# How a Nanobody Meets an ArsR/SmtB Transcription Factor, One Replacement at a Time

Target, an ArsR/SmtB family transcription factor from *Wielerella bovis* (possibly one domain of it): MIILLIRQPENYVSGCLNCYICLVNNNQNKLQMLKTNLTDTQNTLEHTAQMLKAMSHPERLAILLELSRNEASLQELSQYTGLSPTQLSAHLTKMRQLGMVDYTRFMRIVQYRITSDIVRSVLKTLPQYPLERK

Starting binder, a 116-residue nanobody (VHH): EVQLVESGGGLVQAGGSLRLSCAASGSISSDIIMGWYRQAPGKQRVVVASISSSGSTDYSNSVKGRFTISRDNAKNTVYLQMNSLKPEDTAVYYCWLLDDNDKQYWGQGTQVTVSS

This is the structural model for those sequences.
Amino acid sequence: MIILLIRQPENYVSGCLNCYICLVNNNQNKLQMLKTNLTDTQNTLEHTAQMLKAMSHPERLAILLELSRNEASLQELSQYTGLSPTQLSAHLTKMRQLGMVDYTRFMRIVQYRITSDIVRSVLKTLPQYPLERK
Amino acid sequence: EVQLVESGGGLVQAGGSLRLSCAASGSISSDIIMGWYRQAPGKQRVVVASISSSGSTDYSNSVKGRFTISRDNAKNTVYLQMNSLKPEDTAVYYCWLLDDNDKQYWGQGTQVTVSS
Repeated sequence: MIILLIRQPENYVSGCLNCYICLVNNNQNKLQMLKTNLTDTQNTLEHTAQMLKAMSHPERLAILLELSRNEASLQELSQYTGLSPTQLSAHLTKMRQLGMVDYTRFMRIVQYRITSDIVRSVLKTLPQYPLERK
Repeated sequence: EVQLVESGGGLVQAGGSLRLSCAASGSISSDIIMGWYRQAPGKQRVVVASISSSGSTDYSNSVKGRFTISRDNAKNTVYLQMNSLKPEDTAVYYCWLLDDNDKQYWGQGTQVTVSS
């Protein structure tokens, strides 16, 4: 029935209807603020999706599980995960670009740590995997 | 398939500046990270700077404030402006690209030598 398809857009248009109502009801300042808020929400969802996508790779997940236990150097992560330094560097560069991890430098020692509360929260929901250390 | 062509590099006195360039060609996905690694004699190859397709930049602490990475999205070209160069910056500098499938691509490297 064509009528049901036409009525169906109300659920999908409620966000658009809210944007339309704001456009009709208001001065320019309110309109600009609402447009900014919608853009910020979309960017936040996209950023979170990118972090979740990065976490889904088994090698990155292994790195993150080790970092959830303790901060670690690149050498320690290589020993714990079995990944080469260049593979680790690529993963860590990607995760740093996404704000998921960062490092601190003490003298010549660089140690990585998780810096995203979202990443920590997701890791807490996972089972504890048997990881070899030392 | 991605190919990286580097230019720049050379000998410079401490305190001087150099600009490296790297052009990527071939089948390039839209969601890539490009950057620079360096390898000093007897050392591991380490990241210097990276830039995402969205323009987000990241730097190693040893180069922050002295080096600037930038990209030309239309040309898939990345630049590394190196200012206030130190002898510790002496290394082979490699252009690097990480594609959507986490495959790494490397340039042939260019020598940067900073004399005291």

## The site and the starting design

Residues are numbered sequentially along each chain, not by an antibody scheme. The structures and the binding effects described here all come from computation; none has been measured.

The target's site is mostly helical and strongly basic. Arg60, Lys94 and Arg96 supply positive charge, Ala90 and Thr93 offer small surfaces, and Gln97 can both hydrogen-bond and be packed against. Tyr103 lies on a neighboring strand.

In the starting model, the binder's CDR2 lies over Gln97 and Arg96. Ser50 and Ser56 hydrogen-bond to Gln97, and Asp58 forms a salt bridge with Arg96. In CDR3, Trp96 packs against Ala90 and Thr93, Leu98 against Lys94, and Gln104 against Ala90, while Asp102 forms salt bridges with Arg60 and Lys94. Ile33 in CDR1 rests on Lys94, and framework Tyr37 hydrogen-bonds to Ser89.

Each mutant below is compared with the parent, meaning the best design so far.

## p.Ser52Gly

The mutant with p.Ser52Gly scores level with the parent: the replacement is predicted to be harmless, and the parent stays. Ser52, in CDR2, makes only slight contact with target Gln97. Gly52 forms a backbone hydrogen bond to Gln97, and the binder's Ile33 now packs there too, but Asn61 loses its backbone hydrogen bond to Tyr103. These gains and losses may roughly cancel.

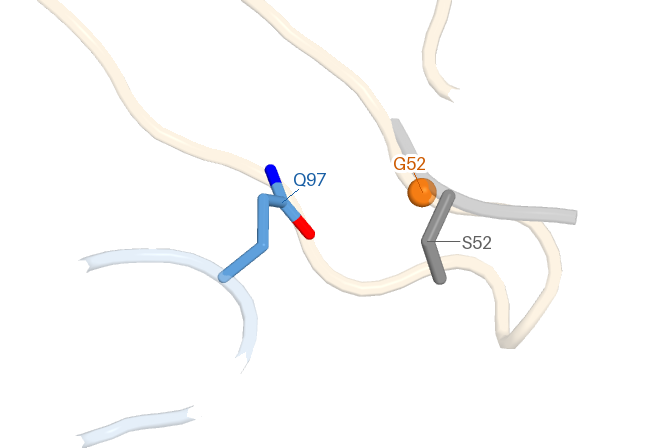
Close-up of p.Ser52Gly, with the old side chain in gray, the new residue in orange and target Gln97 in blue. These views use one predicted model apiece and draw its polar contacts as dashes; only those that persist from model to model count as bonds in the text.

## p.Ser54Asp, p.Ser56Asp and p.Gln104Met

Combining p.Ser54Asp, p.Ser56Asp and p.Gln104Met is computed to be highly unfavorable, so the parent is kept. In the parent, Ser54 has no lasting contact with the target, Ser56 hydrogen-bonds to Gln97 through both backbone and side chain, and Gln104 packs on Ala90. The mutant's placement on the target is too uncertain to read new contacts. Extra acid might be expected to suit a basic site, so the contacts do not explain this loss, nor can it be pinned on one replacement.

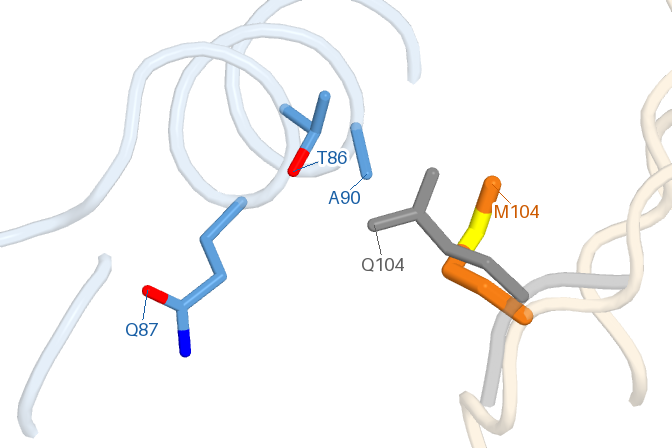
Close-up of p.Gln104Met, laid onto the earlier design's pose, with target Thr86, Gln87 and Ala90.

## p.Ser52Arg and p.Asp58Asn

With p.Ser52Arg and p.Asp58Asn together, the mutant scores far below the parent, which remains in use. Both positions are in CDR2: Ser52 lightly touches Gln97, and Asp58 holds Arg96 in a salt bridge. No reliable pose emerges for the mutant. Asn58 is uncharged and cannot keep that salt bridge, which may contribute, but the share owed to Arg52 is unknown.

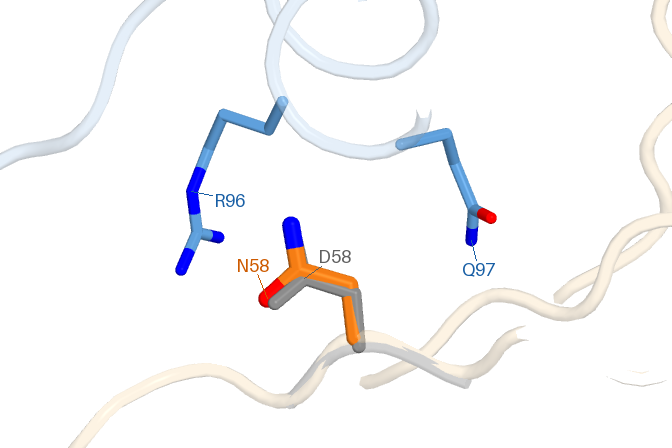
Close-up of p.Asp58Asn, laid onto the earlier design's pose, with target Arg96 and Gln97.

## p.Asp58Leu

The single replacement p.Asp58Leu is predicted to be helpful, a plain gain, and its mutant becomes the new parent. The salt bridge from Asp58 to Arg96 disappears; Leu58 instead packs on Arg96 and Gln97. Ile33 also packs on Gln97, while Ser56 loses its side-chain hydrogen bond to that residue. The likely reason is that leucine's greasy surface, lying along these two long side chains, is worth more here than the lost charge pair.

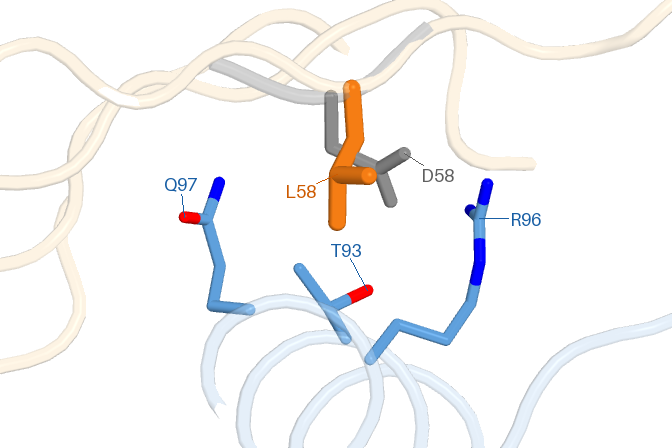
Close-up of p.Asp58Leu with target Thr93, Arg96 and Gln97.

## p.Leu58Trp and p.Tyr59Phe

Paired, p.Leu58Trp and p.Tyr59Phe give a large predicted loss, and the parent stands. Leu58 packs on Arg96 and Gln97 in the parent, and its CDR2 neighbor Tyr59 only grazes Arg96 and Tyr103. The model of the mutant is not trustworthy enough to show what replaces these contacts. Tryptophan is much bulkier than leucine and may not fit, though Phe59 was changed at the same time.

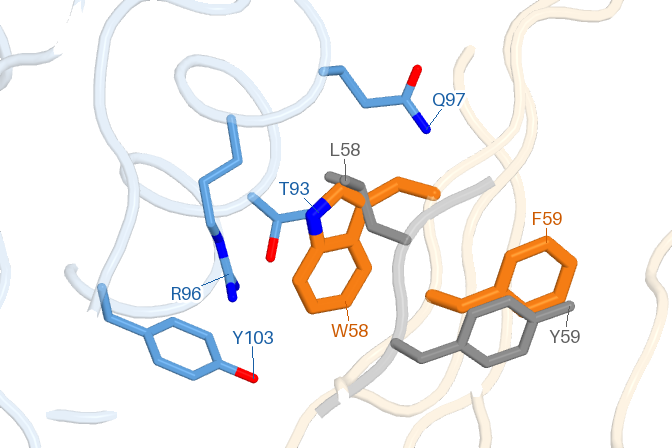
Close-up of p.Leu58Trp and p.Tyr59Phe with target Thr93, Arg96, Gln97 and Tyr103.

## p.Asp102Ser

On its own, p.Asp102Ser leaves the mutant far inferior by the score, so it is not carried forward. Asp102, in CDR3, forms salt bridges with Arg60 and Lys94. Ser102 hydrogen-bonds to Arg60 and His91 and packs on Ala90 and His91, but the binder shifts on the target. Asp31 picks up a salt bridge with Lys53, whereas Tyr37 loses its hydrogen bond to Ser89 and Trp96 its packing on Ala90. Serine has no charge to offer two basic residues, which probably matters most.

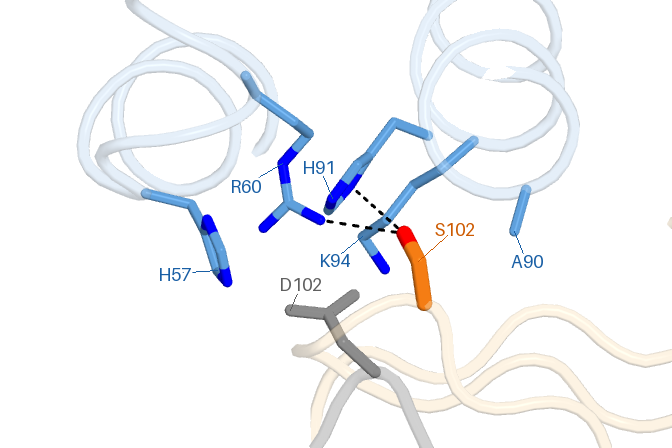
Close-up of p.Asp102Ser with target His57, Arg60, Ala90, His91 and Lys94.

## p.Asp102Glu

Keeping the charge but lengthening the side chain, p.Asp102Glu is predicted to be very harmful, and the parent is retained. The original Asp102 bridges Arg60 and Lys94; for Glu102 the modelling finds no dependable arrangement. Since the charge is unchanged, the extra length is the likely problem: the position seems to need an acid of the right size.

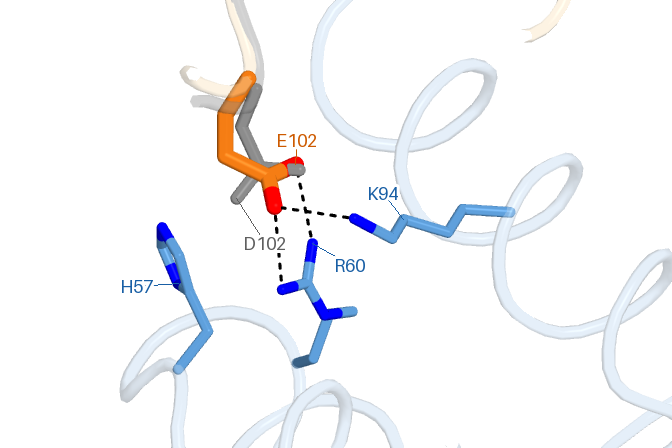
Close-up of p.Asp102Glu with target His57, Arg60 and Lys94.

## p.Ile51Leu, p.Leu98Phe and p.Asp102Ser

The triple mutant with p.Ile51Leu, p.Leu98Phe and p.Asp102Ser scores far below the parent, which stays in place. Ile51 scarcely meets Gln97, Leu98 packs on Lys94, and Asp102 makes its two salt bridges. The mutant's own contacts cannot be read with confidence. Ser102 was already unfavorable alone, so it may account for much of the loss; the effects of Leu51 and Phe98 remain hidden.

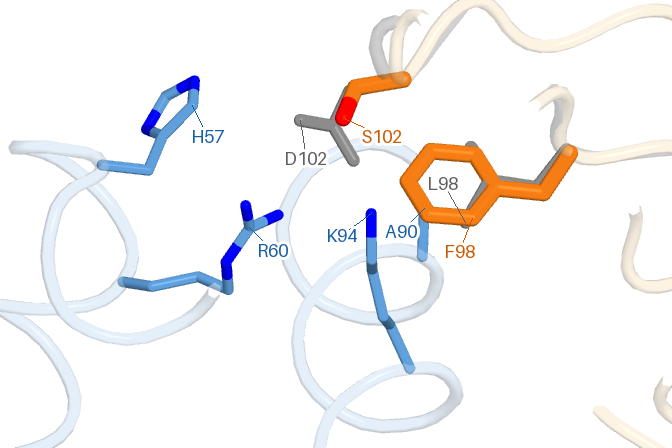
Close-up of p.Asp102Ser and p.Leu98Phe, laid onto the earlier design's pose, with target His57, Arg60, Ala90 and Lys94.

## p.Ile51Glu, p.Ser56Arg and p.Tyr59Leu

Together, p.Ile51Glu, p.Ser56Arg and p.Tyr59Leu are computed to be favorable, a plain gain, and this mutant becomes the parent. The clearest change is at position 56: the backbone hydrogen bond to Gln97 persists, and Arg56 adds packing on the same residue. Glu51 grazes Gln97 much as Ile51 did, and Leu59 keeps only a light touch on Arg96. The longer reach of Arg56 may help, but the three replacements are not separated.

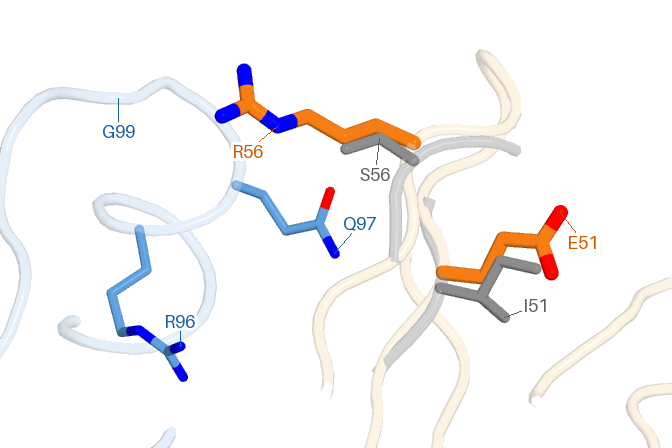
Close-up of p.Ser56Arg and p.Ile51Glu with target Arg96, Gln97 and Gly99.

## p.Ser52Ala and p.Leu58Phe

For p.Ser52Ala with p.Leu58Phe, the prediction is a large loss, and the parent does not change. Ser52 has only a glancing contact with Gln97, while Leu58 packs on Arg96 and Gln97. Again, the mutant's pose is too doubtful to interpret. Phenylalanine, like tryptophan before it, is bulkier than leucine and may crowd this spot, but Ala52 cannot be ruled out as a cause.

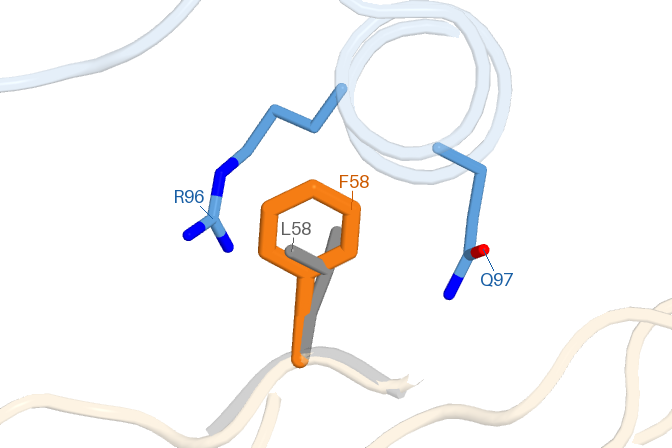
Close-up of p.Leu58Phe with target Arg96 and Gln97.

## p.Leu58Asn and p.Leu59Ile

The mutant joining p.Leu58Asn to p.Leu59Ile is much inferior by the score, and the parent is kept. Yet Asn58 still packs on Arg96 and Gln97 and even adds hydrogen bonds to Gln97's side chain and backbone. Ile59 touches Arg96 as lightly as Leu59 did. The contacts alone do not explain the loss; one possibility is that polar asparagine gives up greasy surface that the new hydrogen bonds do not repay.

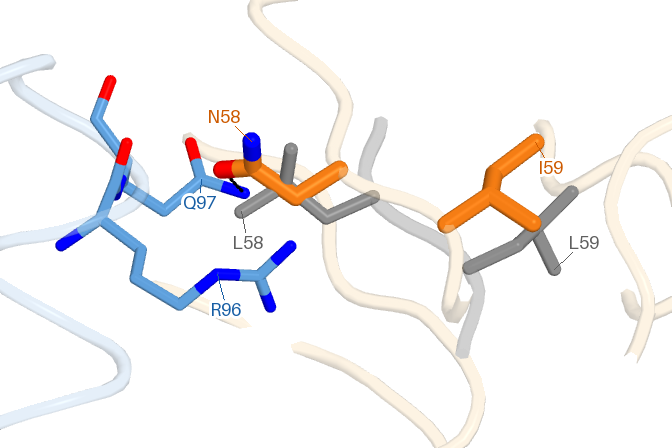
Close-up of p.Leu58Asn and p.Leu59Ile with target Arg96 and Gln97.

## p.Arg56Asp and p.Leu58Glu

Two acids arrive together in p.Arg56Asp and p.Leu58Glu, and the pair is predicted to be very harmful; the parent holds. Arg56 packs on Gln97 and bonds to it through its backbone, and Leu58 packs on Arg96 and Gln97. No convincing pose is found for the mutant. Losing the greasy Leu58 surface may contribute, even with Arg96 nearby to attract an acid, but the two effects are not isolated.

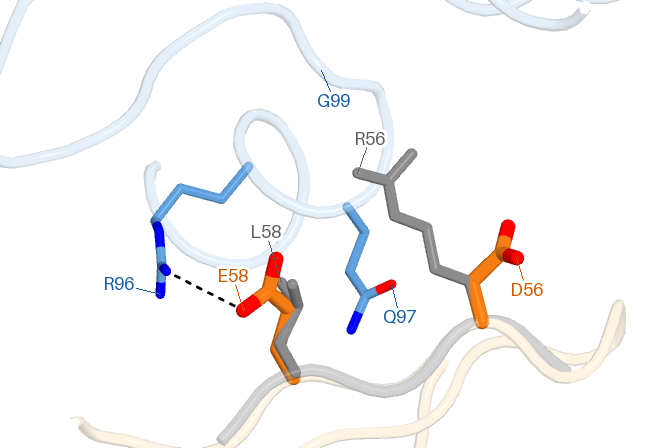
Close-up of p.Leu58Glu and p.Arg56Asp with target Arg96, Gln97 and Gly99.

## p.Asp102Ser in the current parent

Placed in the current parent, p.Asp102Ser scores far below it and is not adopted. Salt bridges to Arg60 and Lys94 again give way to hydrogen bonds with Arg60 and His91, and the binder shifts. Asp31 gains a salt bridge with Lys53, but Tyr37 loses its bond to Ser89, Trp96 its packing on Ala90, and Leu58 its packing on Arg96. The same inference fits: uncharged serine is a poor stand-in for aspartate.

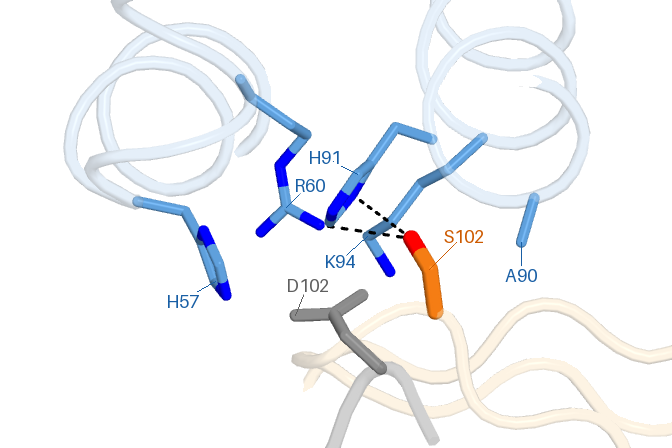
Close-up of p.Asp102Ser in the current parent, with target His57, Arg60, Ala90, His91 and Lys94.

## p.Leu58Ser

Tested alone, p.Leu58Ser is computed to be strongly unfavorable, and the parent remains. Leu58's packing on Arg96 and Gln97 shrinks to a faint contact from Ser58. Nearby, Ile33 no longer packs on Gln97, and Ser50 loses its backbone hydrogen bond to it. Serine is small and polar, so it probably cannot supply the greasy surface that leucine provides.

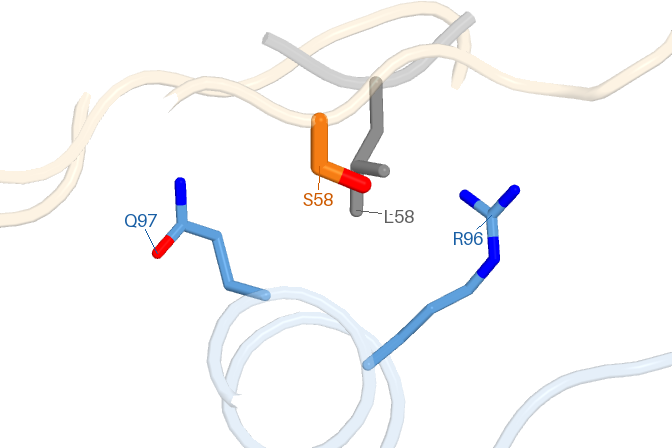
Close-up of p.Leu58Ser with target Arg96 and Gln97.

## p.Ser52Gly and p.Leu98Phe

Combining p.Ser52Gly with p.Leu98Phe brings a plain predicted gain, and the mutant becomes the parent. Gly52 forms a backbone hydrogen bond to Gln97, as it did in the starting design. Phe98 keeps the packing on Lys94 and extends it to Ala90. Arg56 also gains a side-chain hydrogen bond to the backbone of Arg96, and Asp102 packs on His57. Phenylalanine's larger surface may be the useful part, since Gly52 alone was neutral earlier, but that test used a different parent.

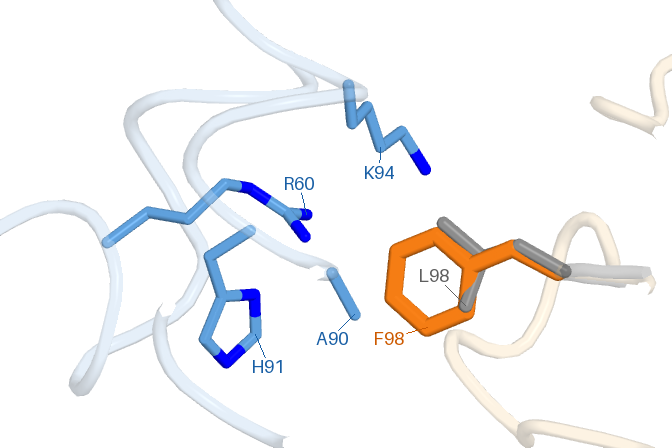
Close-up of p.Leu98Phe with target Arg60, Ala90, His91 and Lys94.

## p.Phe98Tyr and p.Asp102Gly

The mutant with p.Phe98Tyr and p.Asp102Gly is far inferior by the score, leaving the parent unchanged. Tyr98 keeps its packing on Ala90 and Lys94, adds His91, and hydrogen-bonds to Arg60 and His91. Gly102, however, merely brushes Arg60 and His91, where Asp102 had formed salt bridges with Arg60 and Lys94. A new salt bridge from Asp31 to Lys94 does not rescue the score. Loss of the acid at 102 is the likelier cause, though Tyr98 is not tested alone.

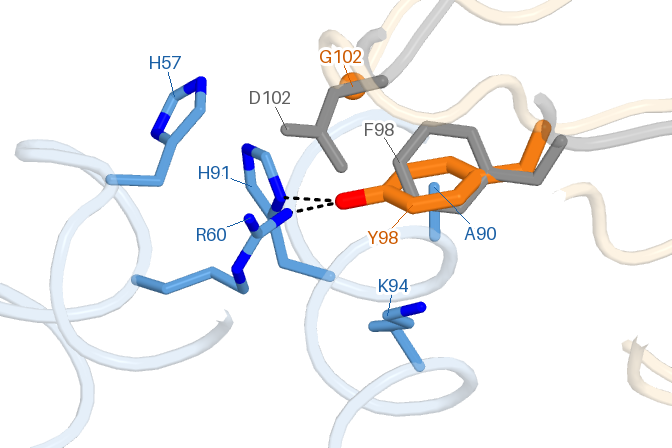
Close-up of p.Phe98Tyr and p.Asp102Gly with target His57, Arg60, Ala90, His91 and Lys94.

## p.Ser50Gln and p.Gln104Asn

Joint replacement by p.Ser50Gln and p.Gln104Asn is predicted to be very harmful, and the parent stays. Ser50 hydrogen-bonds to Gln97 through both backbone and side chain; Gln104 packs on Ala90, and its side chain hydrogen-bonds to the backbone of Thr86. The mutant yields no pose worth interpreting. Gln50 may be too large for a spot that serine fills, but shortening residue 104 could matter as well.

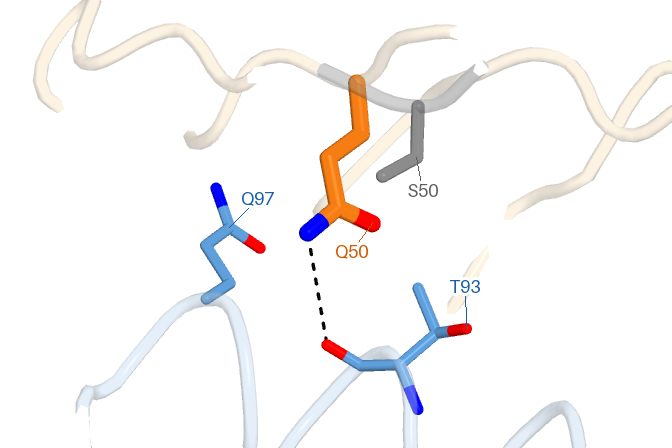
Close-up of p.Ser50Gln with target Thr93 and Gln97.

## The best design

The best design is the mutant that added Gly52 and Phe98. It differs from the start by Glu51, Gly52, Arg56, Leu58, Leu59 and Phe98, and it scores far above it: EVQLVESGGGLVQAGGSLRLSCAASGSISSDIIMGWYRQAPGKQRVVVASEGSSGRTLLSNSVKGRFTISRDNAKNTVYLQMNSLKPEDTAVYYCWLFDDNDKQYWGQGTQVTVSS

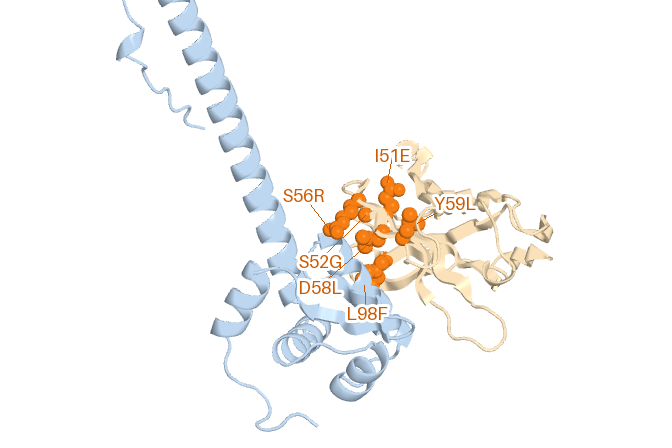
The whole final complex, with the target in pale blue, the binder in pale orange and the side chains that differ from the start as orange spheres.

## What this target wants from a binder

The predictions favor a greasy, medium-sized side chain at position 58, set against target Arg96 and Gln97. Leucine outscores aspartate there, and serine alone is much worse. Tryptophan, phenylalanine, asparagine and glutamate all appear in losing mutants, though always alongside another replacement.

Position 102 calls for aspartate, facing Arg60 and Lys94. Serine fails in two parents and glutamate fails alone, so both charge and length seem to count; glycine also loses, in a pair.

Around Gln97, the predictions favor small residues at 50 and 52, with serine and glycine in the best design. Arginine at 56 looks useful, but it arrived with two other changes, and aspartate there appears only in losing combinations. At 98, a large aromatic surface over Ala90 and Lys94 is promising, with phenylalanine's credit shared with Gly52. Gln104 is best left alone for now, since both mutants that change it lose, each with other replacements present.

The broader lesson is that a basic site does not reward acid everywhere. These predictions favor one well-placed aspartate at 102 and greasy packing at 58, and they advise against trading either for a hydrogen bond.